Design review of a nanobody against RodA

A histidine in a loop near the N-terminus marked the binding site on the rod shape-determining protein RodA from Eikenella corrodens. Its ring can both pack and hydrogen-bond, and it lay beside a short strand and a helix that completed most of the site.

The target sequence, possibly a single domain of the protein: MLIQEHQPTSACHIDHYQPGQIEIDGHTYRQAVLLDGGGGVQTVNLHSAAELQAADLALAAASRPEVILIGTGERQQFLHPRIAAAASGIGVECMHTAAAVRTYLLLQSEGRRIWAWLWP

The starting nanobody (VHH): DVQLVESGGGVVQPGGSLRLSCVASGYTGVFDIMGWYRQAPGKEREKVAHIYSNGRTRYADSAKGRFTISRDESKNTVYLQMNSLRPEDTAAYYCRAMDFDTITAYWGQGTLVTVSS

Co-folded model of the target and the binder:
């Protein structure tokens, strides 16, 4: 086993959420973010979860997370089943972002690897 | 009113030990996670260790094997036992606690640890 594959204990710490903003590791984000399960936070140029495509889900699935979470903002949006199917058997959960953050925090406390898109 | 108050910092020689405590007041529930961060002069704040209400612990690589985190869930108190201290452990140490339902982290004001020969 290579030492470089050490898994981070809590790759990202979400500090606060309210509609319109997410605070992560002391930084405030007012646009969508991707938490890739590897400790990084990336901003996402998509204005809503409805813009996600099959290729995005396939890419997320390639990293082999235990679950893909999608926080769709204040209002719940649903992902077309065809798009969700691109995740190749990895569960895709869409919910409004407050619920997604709570789910993220709970799963993180259980040591799960999570891929998350969160629209504030 | 939620306040986190750290104590136990001080000046110690390399190889020494300190035990940090953090007590929450103004909160009657049980925090889902409590932990310790530190910030050395000129550096960004970094994670040191944390403990969940389910008992799981995580340590930064720099702390693993030398530091032990524990908590007294009945009092919302978290401890950090720091052994084999090194000059690079010199920092302000901050307590953090979070309630997952409100999605809000609380921070203490910090306690200074100085490891100096």
């Amino acid at each position: 086993m290579l030492i470089q594959e050490h898994q981070p204990t809590s790759a990202c710490h979400i500090d606060h959420y309210q509609p319109g903003q997410i605070e992560i590791d002391g930084h405030t984000y007012r646009q969508a973010v991707l938490l890739d399960g590897g400790g990084g936070v990336q901003t996402v140029n998509l204005h809503s979860a409805a813009e996600l495509q099959a290729a995005d889900l396939a890419l997320a699935a390639a990293s082999r997370p235990e679950v893909i979470l999608i926080g769709t903002g204040e209002r719940q949006q649903f992902l077309h089943p065809r798009i969700a199917a691109a995740a190749s058997g990895i569960g895709v959960e869409c919910m409004h972002t407050a619920a997604a953050v709570r789910t993220y925090l709970l799963l993180q406390s259980e040591g799960r690897r999570i891929w998350a898109w969160l629209w504030p | 009113d939620v306040q986190l108050v750290e104590s136990g910092g001080g000046v110690v020689q390399p190889g020494g030990s300190l035990r940090l405590s953090c007590v929450a007041s103004g909160y009657t529930g049980v925090f889902d996670i409590m932990g310790w961060y530190r910030q050395a002069p000129g550096k960004e704040r970094e994670k040191v260790a944390h403990i969940y209400s389910n008992g799981r612990t995580r340590y930064a690589d720099s702390a693993k094997g030398r530091f032990t985190i524990s908590r007294d869930e009945s009092k919302n108190t978290v401890y950090l036992q720091m052994n084999s201290l090194r000059p690079e452990d010199t920092a302000a140490y901050y307590c953090r606690a979070m309630d997952f339902d409100t999605i809000t982290a609380y921070w203490g004001q910090g306690t200074l640890v100085t490891v100096s020969s």

All structures and binding outcomes here were predicted by computation, and none was measured in an assay. Residues are numbered sequentially along each chain, not by an antibody scheme.

That histidine, target His13, was met by binder framework residues Tyr37 and Lys47 and by His50 of CDR2. Other CDR2 residues faced target Ser109 and Glu110 at the end of the helix. CDR3 ran along the target strand from Asp15 to Tyr17 and covered the helix from Ala98 onward. Each variant was made from, and compared with, the best design so far, called the reference.

Variant 1. T104L, in CDR3, scored far below the reference. Binder Thr104 had hydrogen-bonded to target His16, whereas leucine, lacking a hydroxyl, found no lasting partner. The bond from binder Tyr37 to target His13 also went, as did the backbone pairing of binder Ile103 with target Tyr17, suggesting a disturbance beyond the changed residue.

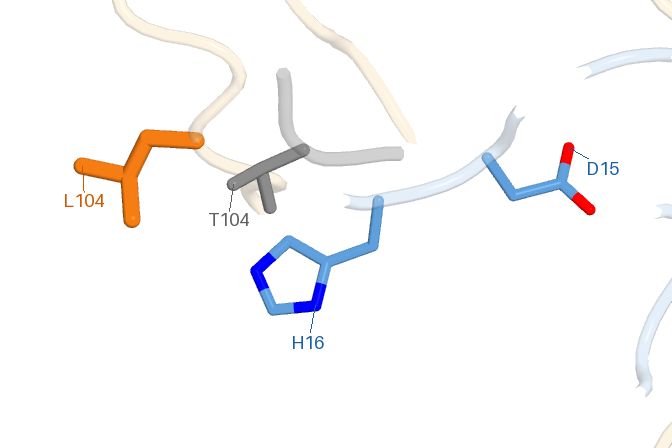
T104L beside target Asp15 and His16, with the old side chain in gray, the new one in orange and target residues in blue. Here and below, any dashes link polar atoms that lie close in one sampled model; the text counts only contacts that most of the models share.

Variant 2. With H50L in CDR2, predicted affinity fell sharply. The binder histidine had rested against target His13. Leucine did not hold that contact, and binder Tyr37 lost its hydrogen bond to the same residue. A flat, polar ring probably suited this spot better than a branched hydrocarbon.

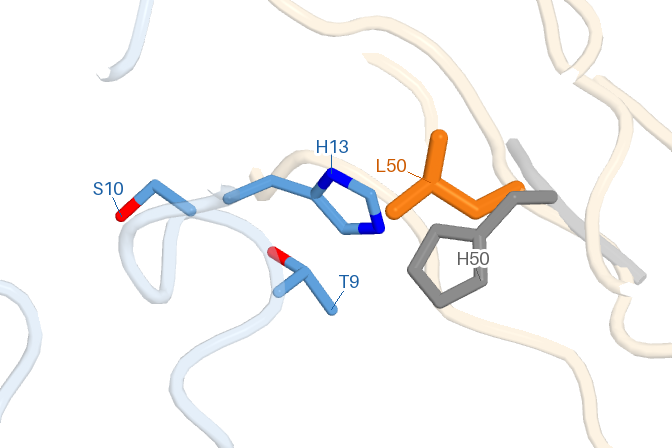
H50L with target Thr9, Ser10 and His13.

Variant 3. The CDR2 change N54Y was predicted to weaken binding greatly. The small amide of binder Asn54 had hydrogen-bonded to the backbone of target Ser109. The variant could not be placed reliably on the target, so crowding by the larger ring was only a possible explanation.

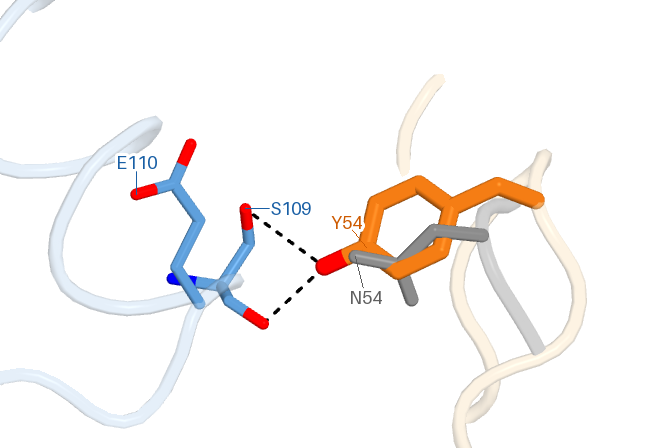
N54Y near target Ser109 and Glu110.

Variant 4. R96W, at the base of CDR3, also scored far below the reference. Binder Arg96 had formed a salt bridge with target Asp15 and a hydrogen bond to the backbone of target Ile14. No dependable binding arrangement emerged with tryptophan, though its bulk and lack of positive charge were plausible causes.

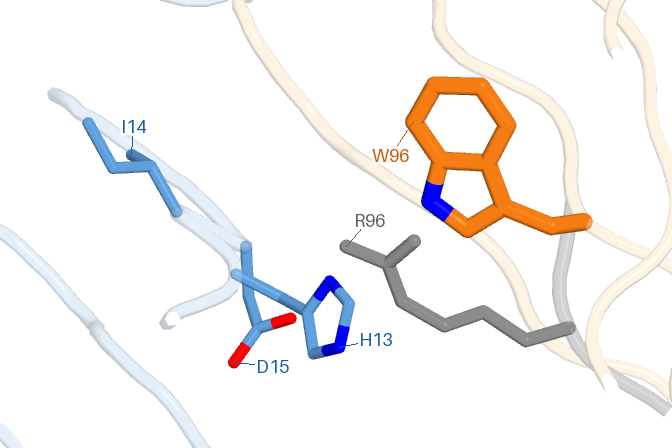
R96W alongside target His13, Ile14 and Asp15.

Variant 5. Predicted affinity fell with F100Y in CDR3. Binder Phe100 had lain against Leu105, Leu106 and Ser109 of the target helix, and tyrosine kept the leucines but lost the serine. The added hydroxyl may have been awkward to accommodate on this largely nonpolar patch.

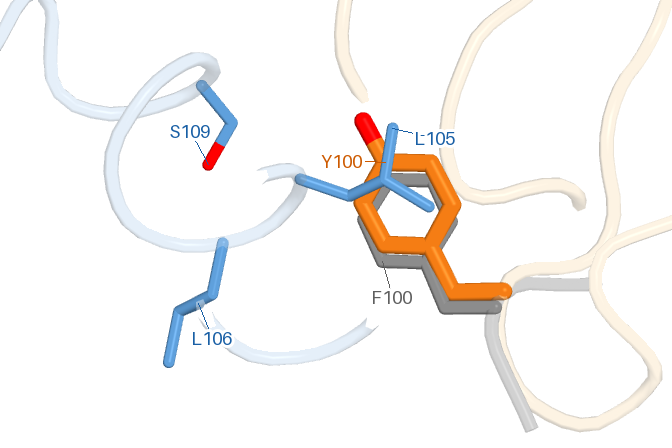
F100Y against target Leu105, Leu106 and Ser109.

Variant 6. R58Q in CDR2 and I103V in CDR3 together scored below the reference. Binder position 58 only grazed the target before and after. Binder Ile103 had nestled among target His16, Tyr17, Ala98, Val101 and Arg102; the shorter valine kept His16 and Val101 and added Leu105, but gave up the rest. Hydrogen bonds from binder Asp101 and Thr104 also disappeared. Poorer filling between strand and helix seemed the likelier cause, although neither change was tested alone.

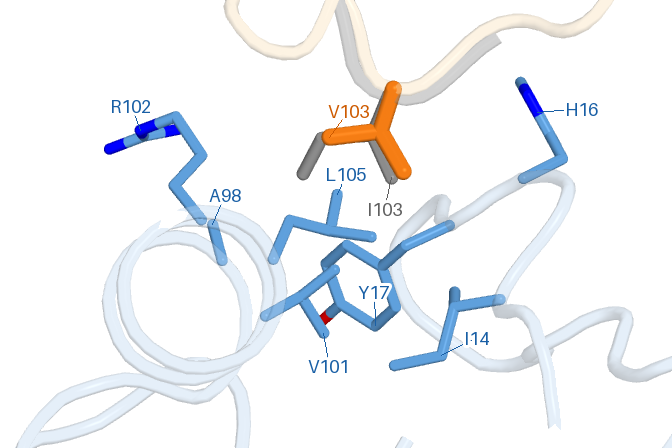
I103V among target His16, Tyr17, Ala98, Val101, Arg102 and Leu105.

Variant 7. D101Y, in CDR3, was predicted to strengthen binding and became the reference. Binder Asp101 had held target Arg102 through a backbone hydrogen bond. Tyrosine kept that bond and also packed against the arginine, plausibly because aromatic rings pair well with its flat, charged end. The gain came despite losing the bonds from binder Ile103 to target Tyr17 and from binder Thr104 to target His16, so those bonds alone probably did not explain variant 1.

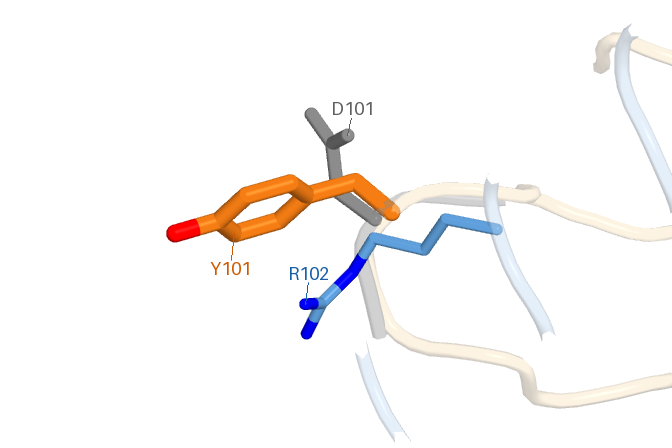
D101Y next to target Arg102.

Variant 8. I103L in CDR3 brought a steep fall in predicted affinity. Leucine still touched target Val101 and Arg102 but no longer packed against His16, Tyr17 or Ala98. Binder Tyr37 switched its hydrogen bond from target His13 to Asp15, and binder Lys47 let go of target Thr9 and Ala11. Because leucine and isoleucine are the same size, the result pointed to the importance of where the side chain branched.

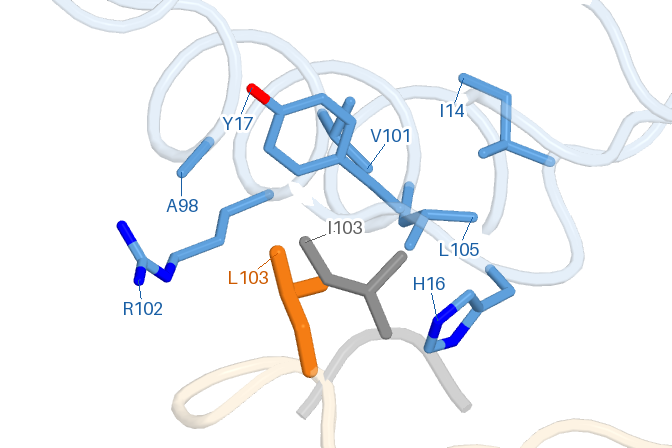
I103L surrounded by target His16, Tyr17, Ala98, Val101 and Arg102.

Variant 9. S53I, in CDR2, scored about level with the reference and was not kept. Neither serine nor isoleucine engaged the target consistently, which may explain the tolerance. Elsewhere, binder Ile103 regained its backbone bond with target Tyr17, while binder Arg58 lost contact with target Gln7.

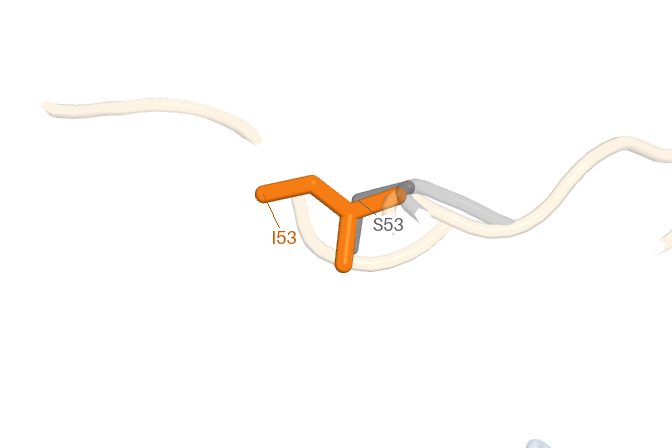
S53I, with no target residue near enough to draw.

Variant 10. Predicted affinity rose when I33A in CDR1 was combined with Y59F in CDR2, and both were carried forward. Binder Ile33 had brushed target His13 and binder Tyr59 had leaned on target His6, but neither replacement kept a stable contact. The backbone bond between binder Ile103 and target Tyr17 returned, while binder Lys47, Met98 and Tyr101 each gave up some contact. These shifts did not clearly explain the gain, and neither change could be credited separately.

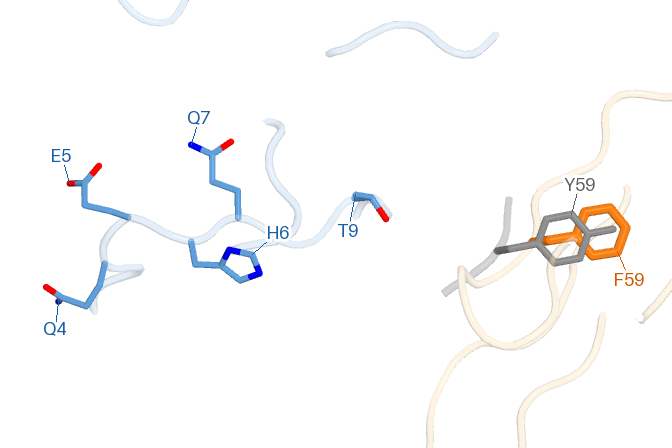
Y59F near target Gln4, Glu5, His6, Gln7 and Thr9.

Variant 11. The CDR2 pair Y52S and N54R scored far below the new reference. Binder Tyr52 had packed against target Ser109 while binder Asn54 bonded to its backbone, and neither replacement stayed in touch with the target. Binder Lys47 also lost its salt bridge to target Asp25, and binder His50 left target His13. A new bond from binder Arg56 to the target Glu110 backbone apparently could not compensate, though the share of each change remained unknown.

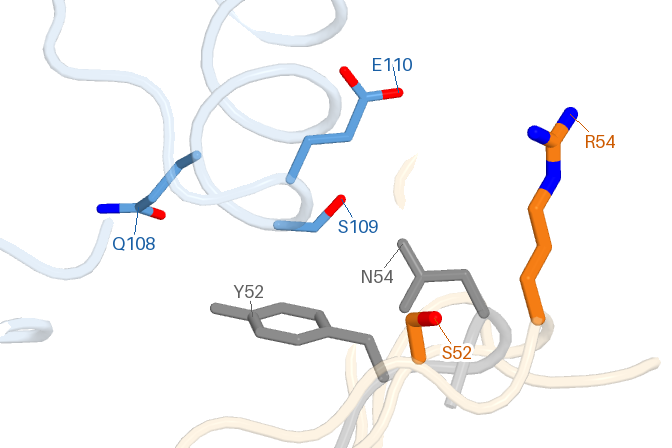
Y52S and N54R with target Gln108, Ser109 and Glu110.

Variant 12. I103L, repeated on the updated reference, was again predicted to weaken binding severely. Leucine touched target Tyr17, Val101 and Arg102, but lost the packing against His16 and Ala98 and the backbone hydrogen bonds that isoleucine had made. Binder Arg96 and Ala105 also lost their bonds to the target backbone at Ile14 and Asp15. Despite new framework contacts, the altered branching seemed to loosen CDR3 along the strand.

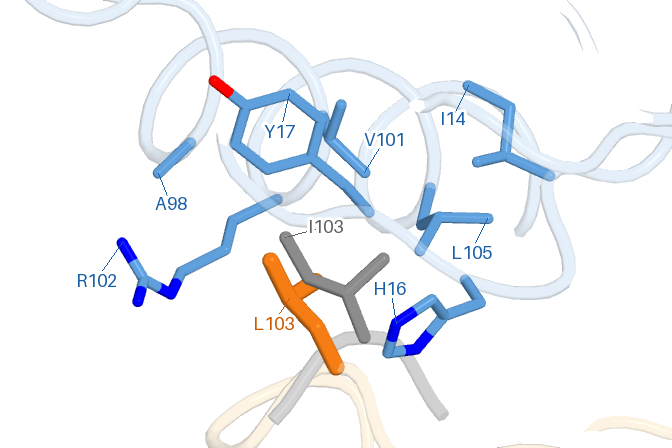
I103L amid target Ile14, His16, Tyr17, Ala98, Val101 and Arg102.

Variant 13. T102A, in CDR3, scored above the reference and replaced it. Binder Thr102 had only skimmed target Tyr17, and alanine made no persistent contact. However, binder Tyr101 again packed against target Arg102, and binder Lys47 recovered its bond to the backbone of target Ala11. The benefit was presumably indirect, with the smaller side chain letting the loop settle.

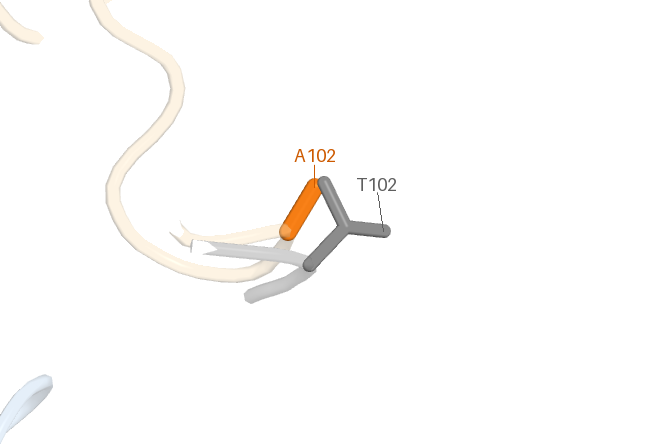
T102A, with no target residue within drawing range.

Variant 14. R56K in CDR2 left predicted affinity essentially unchanged, so arginine stayed. Both side chains lay against target Glu110. Lysine added a bond to that residue's backbone and a salt bridge to target Glu5, and binder Arg58 bonded to the target Gln108 backbone. Such polar contacts may have gained little over the interactions with water that they replaced.

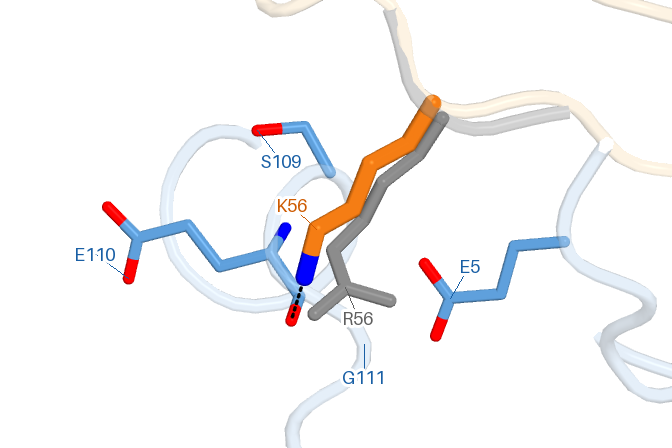
R56K beside target Glu5, Ser109, Glu110 and Gly111.

Variant 15. T57Q, also in CDR2, scored on a par with the reference and was not retained. Binder Thr57 had no regular partner, whereas the longer glutamine hydrogen-bonded to target Gln4, and binder Arg56 gained a salt bridge to target Glu5. Both partners lay near the target's N-terminus, where flexibility might have limited their value.

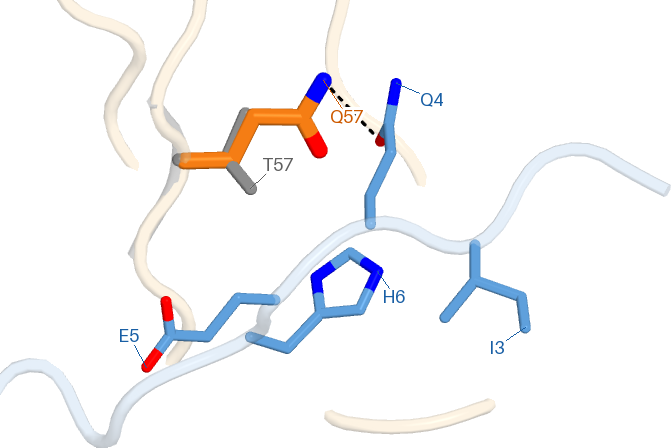
T57Q with target Ile3, Gln4, Glu5 and His6.

Variant 16. With N54D and the reversion F59Y, both in CDR2, predicted affinity fell a long way. Aspartate lost the bond from binder Asn54 to the target Ser109 backbone, perhaps because its charged side chain could not donate a hydrogen bond. Binder Phe59 had lightly touched target Pro8, and tyrosine held no contact. The nanobody shifted, with its His50 and Tyr52 bonding to target Ser109 while its Tyr37 and Lys47 lost contacts with target His13. Tyr59 had been present in earlier references, making N54D the likelier, though unproven, cause.

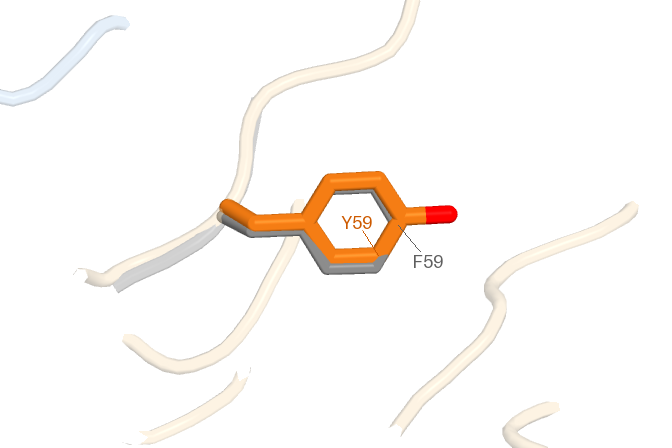
F59Y, with the old binder overlaid on the new pose and no target residue close enough to show.

The best design overall was variant 13, which carried I33A, Y59F, D101Y and T102A. It scored far above the starting nanobody, and its interface was predicted with confidence.

Its sequence: DVQLVESGGGVVQPGGSLRLSCVASGYTGVFDAMGWYRQAPGKEREKVAHIYSNGRTRFADSAKGRFTISRDESKNTVYLQMNSLRPEDTAAYYCRAMDFYAITAYWGQGTLVTVSS

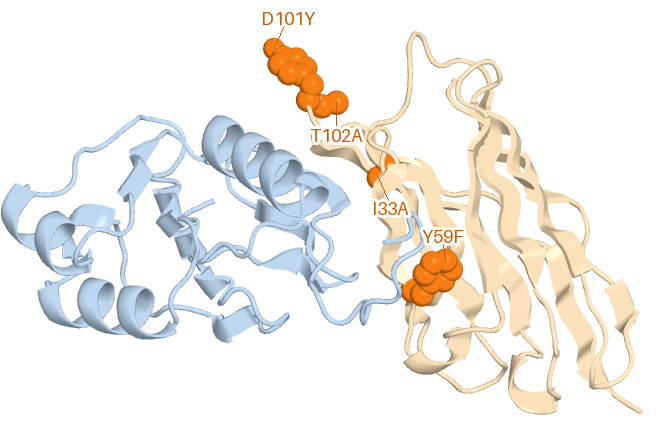
The whole final complex, with the target in pale blue, the binder in pale orange and side chains that differ from the start as orange spheres.

For this target, the predictions favored a CDR3 that paired with the strand while covering the helix. Binder Ile103 and Ala105 supplied the backbone pairing, and isoleucine suited the space between strand and helix better than leucine or, less certainly, valine. Binder position 96 favored a positive arginine opposite target Asp15, position 100 a nonpolar ring on target Leu105 and Leu106, and position 101 an aromatic ring against target Arg102. A small alanine was preferred at binder position 102, and threonine over leucine at 104.

Outside CDR3, the favored arrangement kept binder Tyr37, Lys47 and His50 around target His13, with the lysine also bridging to target Asp25. At target Ser109 it kept the ring of binder Tyr52 and the small, neutral amide of binder Asn54; every variant that replaced this asparagine scored far lower, although only N54Y did so in isolation. Binder Ala33 and Phe59 were supported only as a pair. The predictions argued against leucine at binder positions 50, 103 and 104, bulky aromatics at 54 and 96, and a hydroxyl on the ring at 100, and they showed no clear reward for extra polar contacts from positions 56 and 57.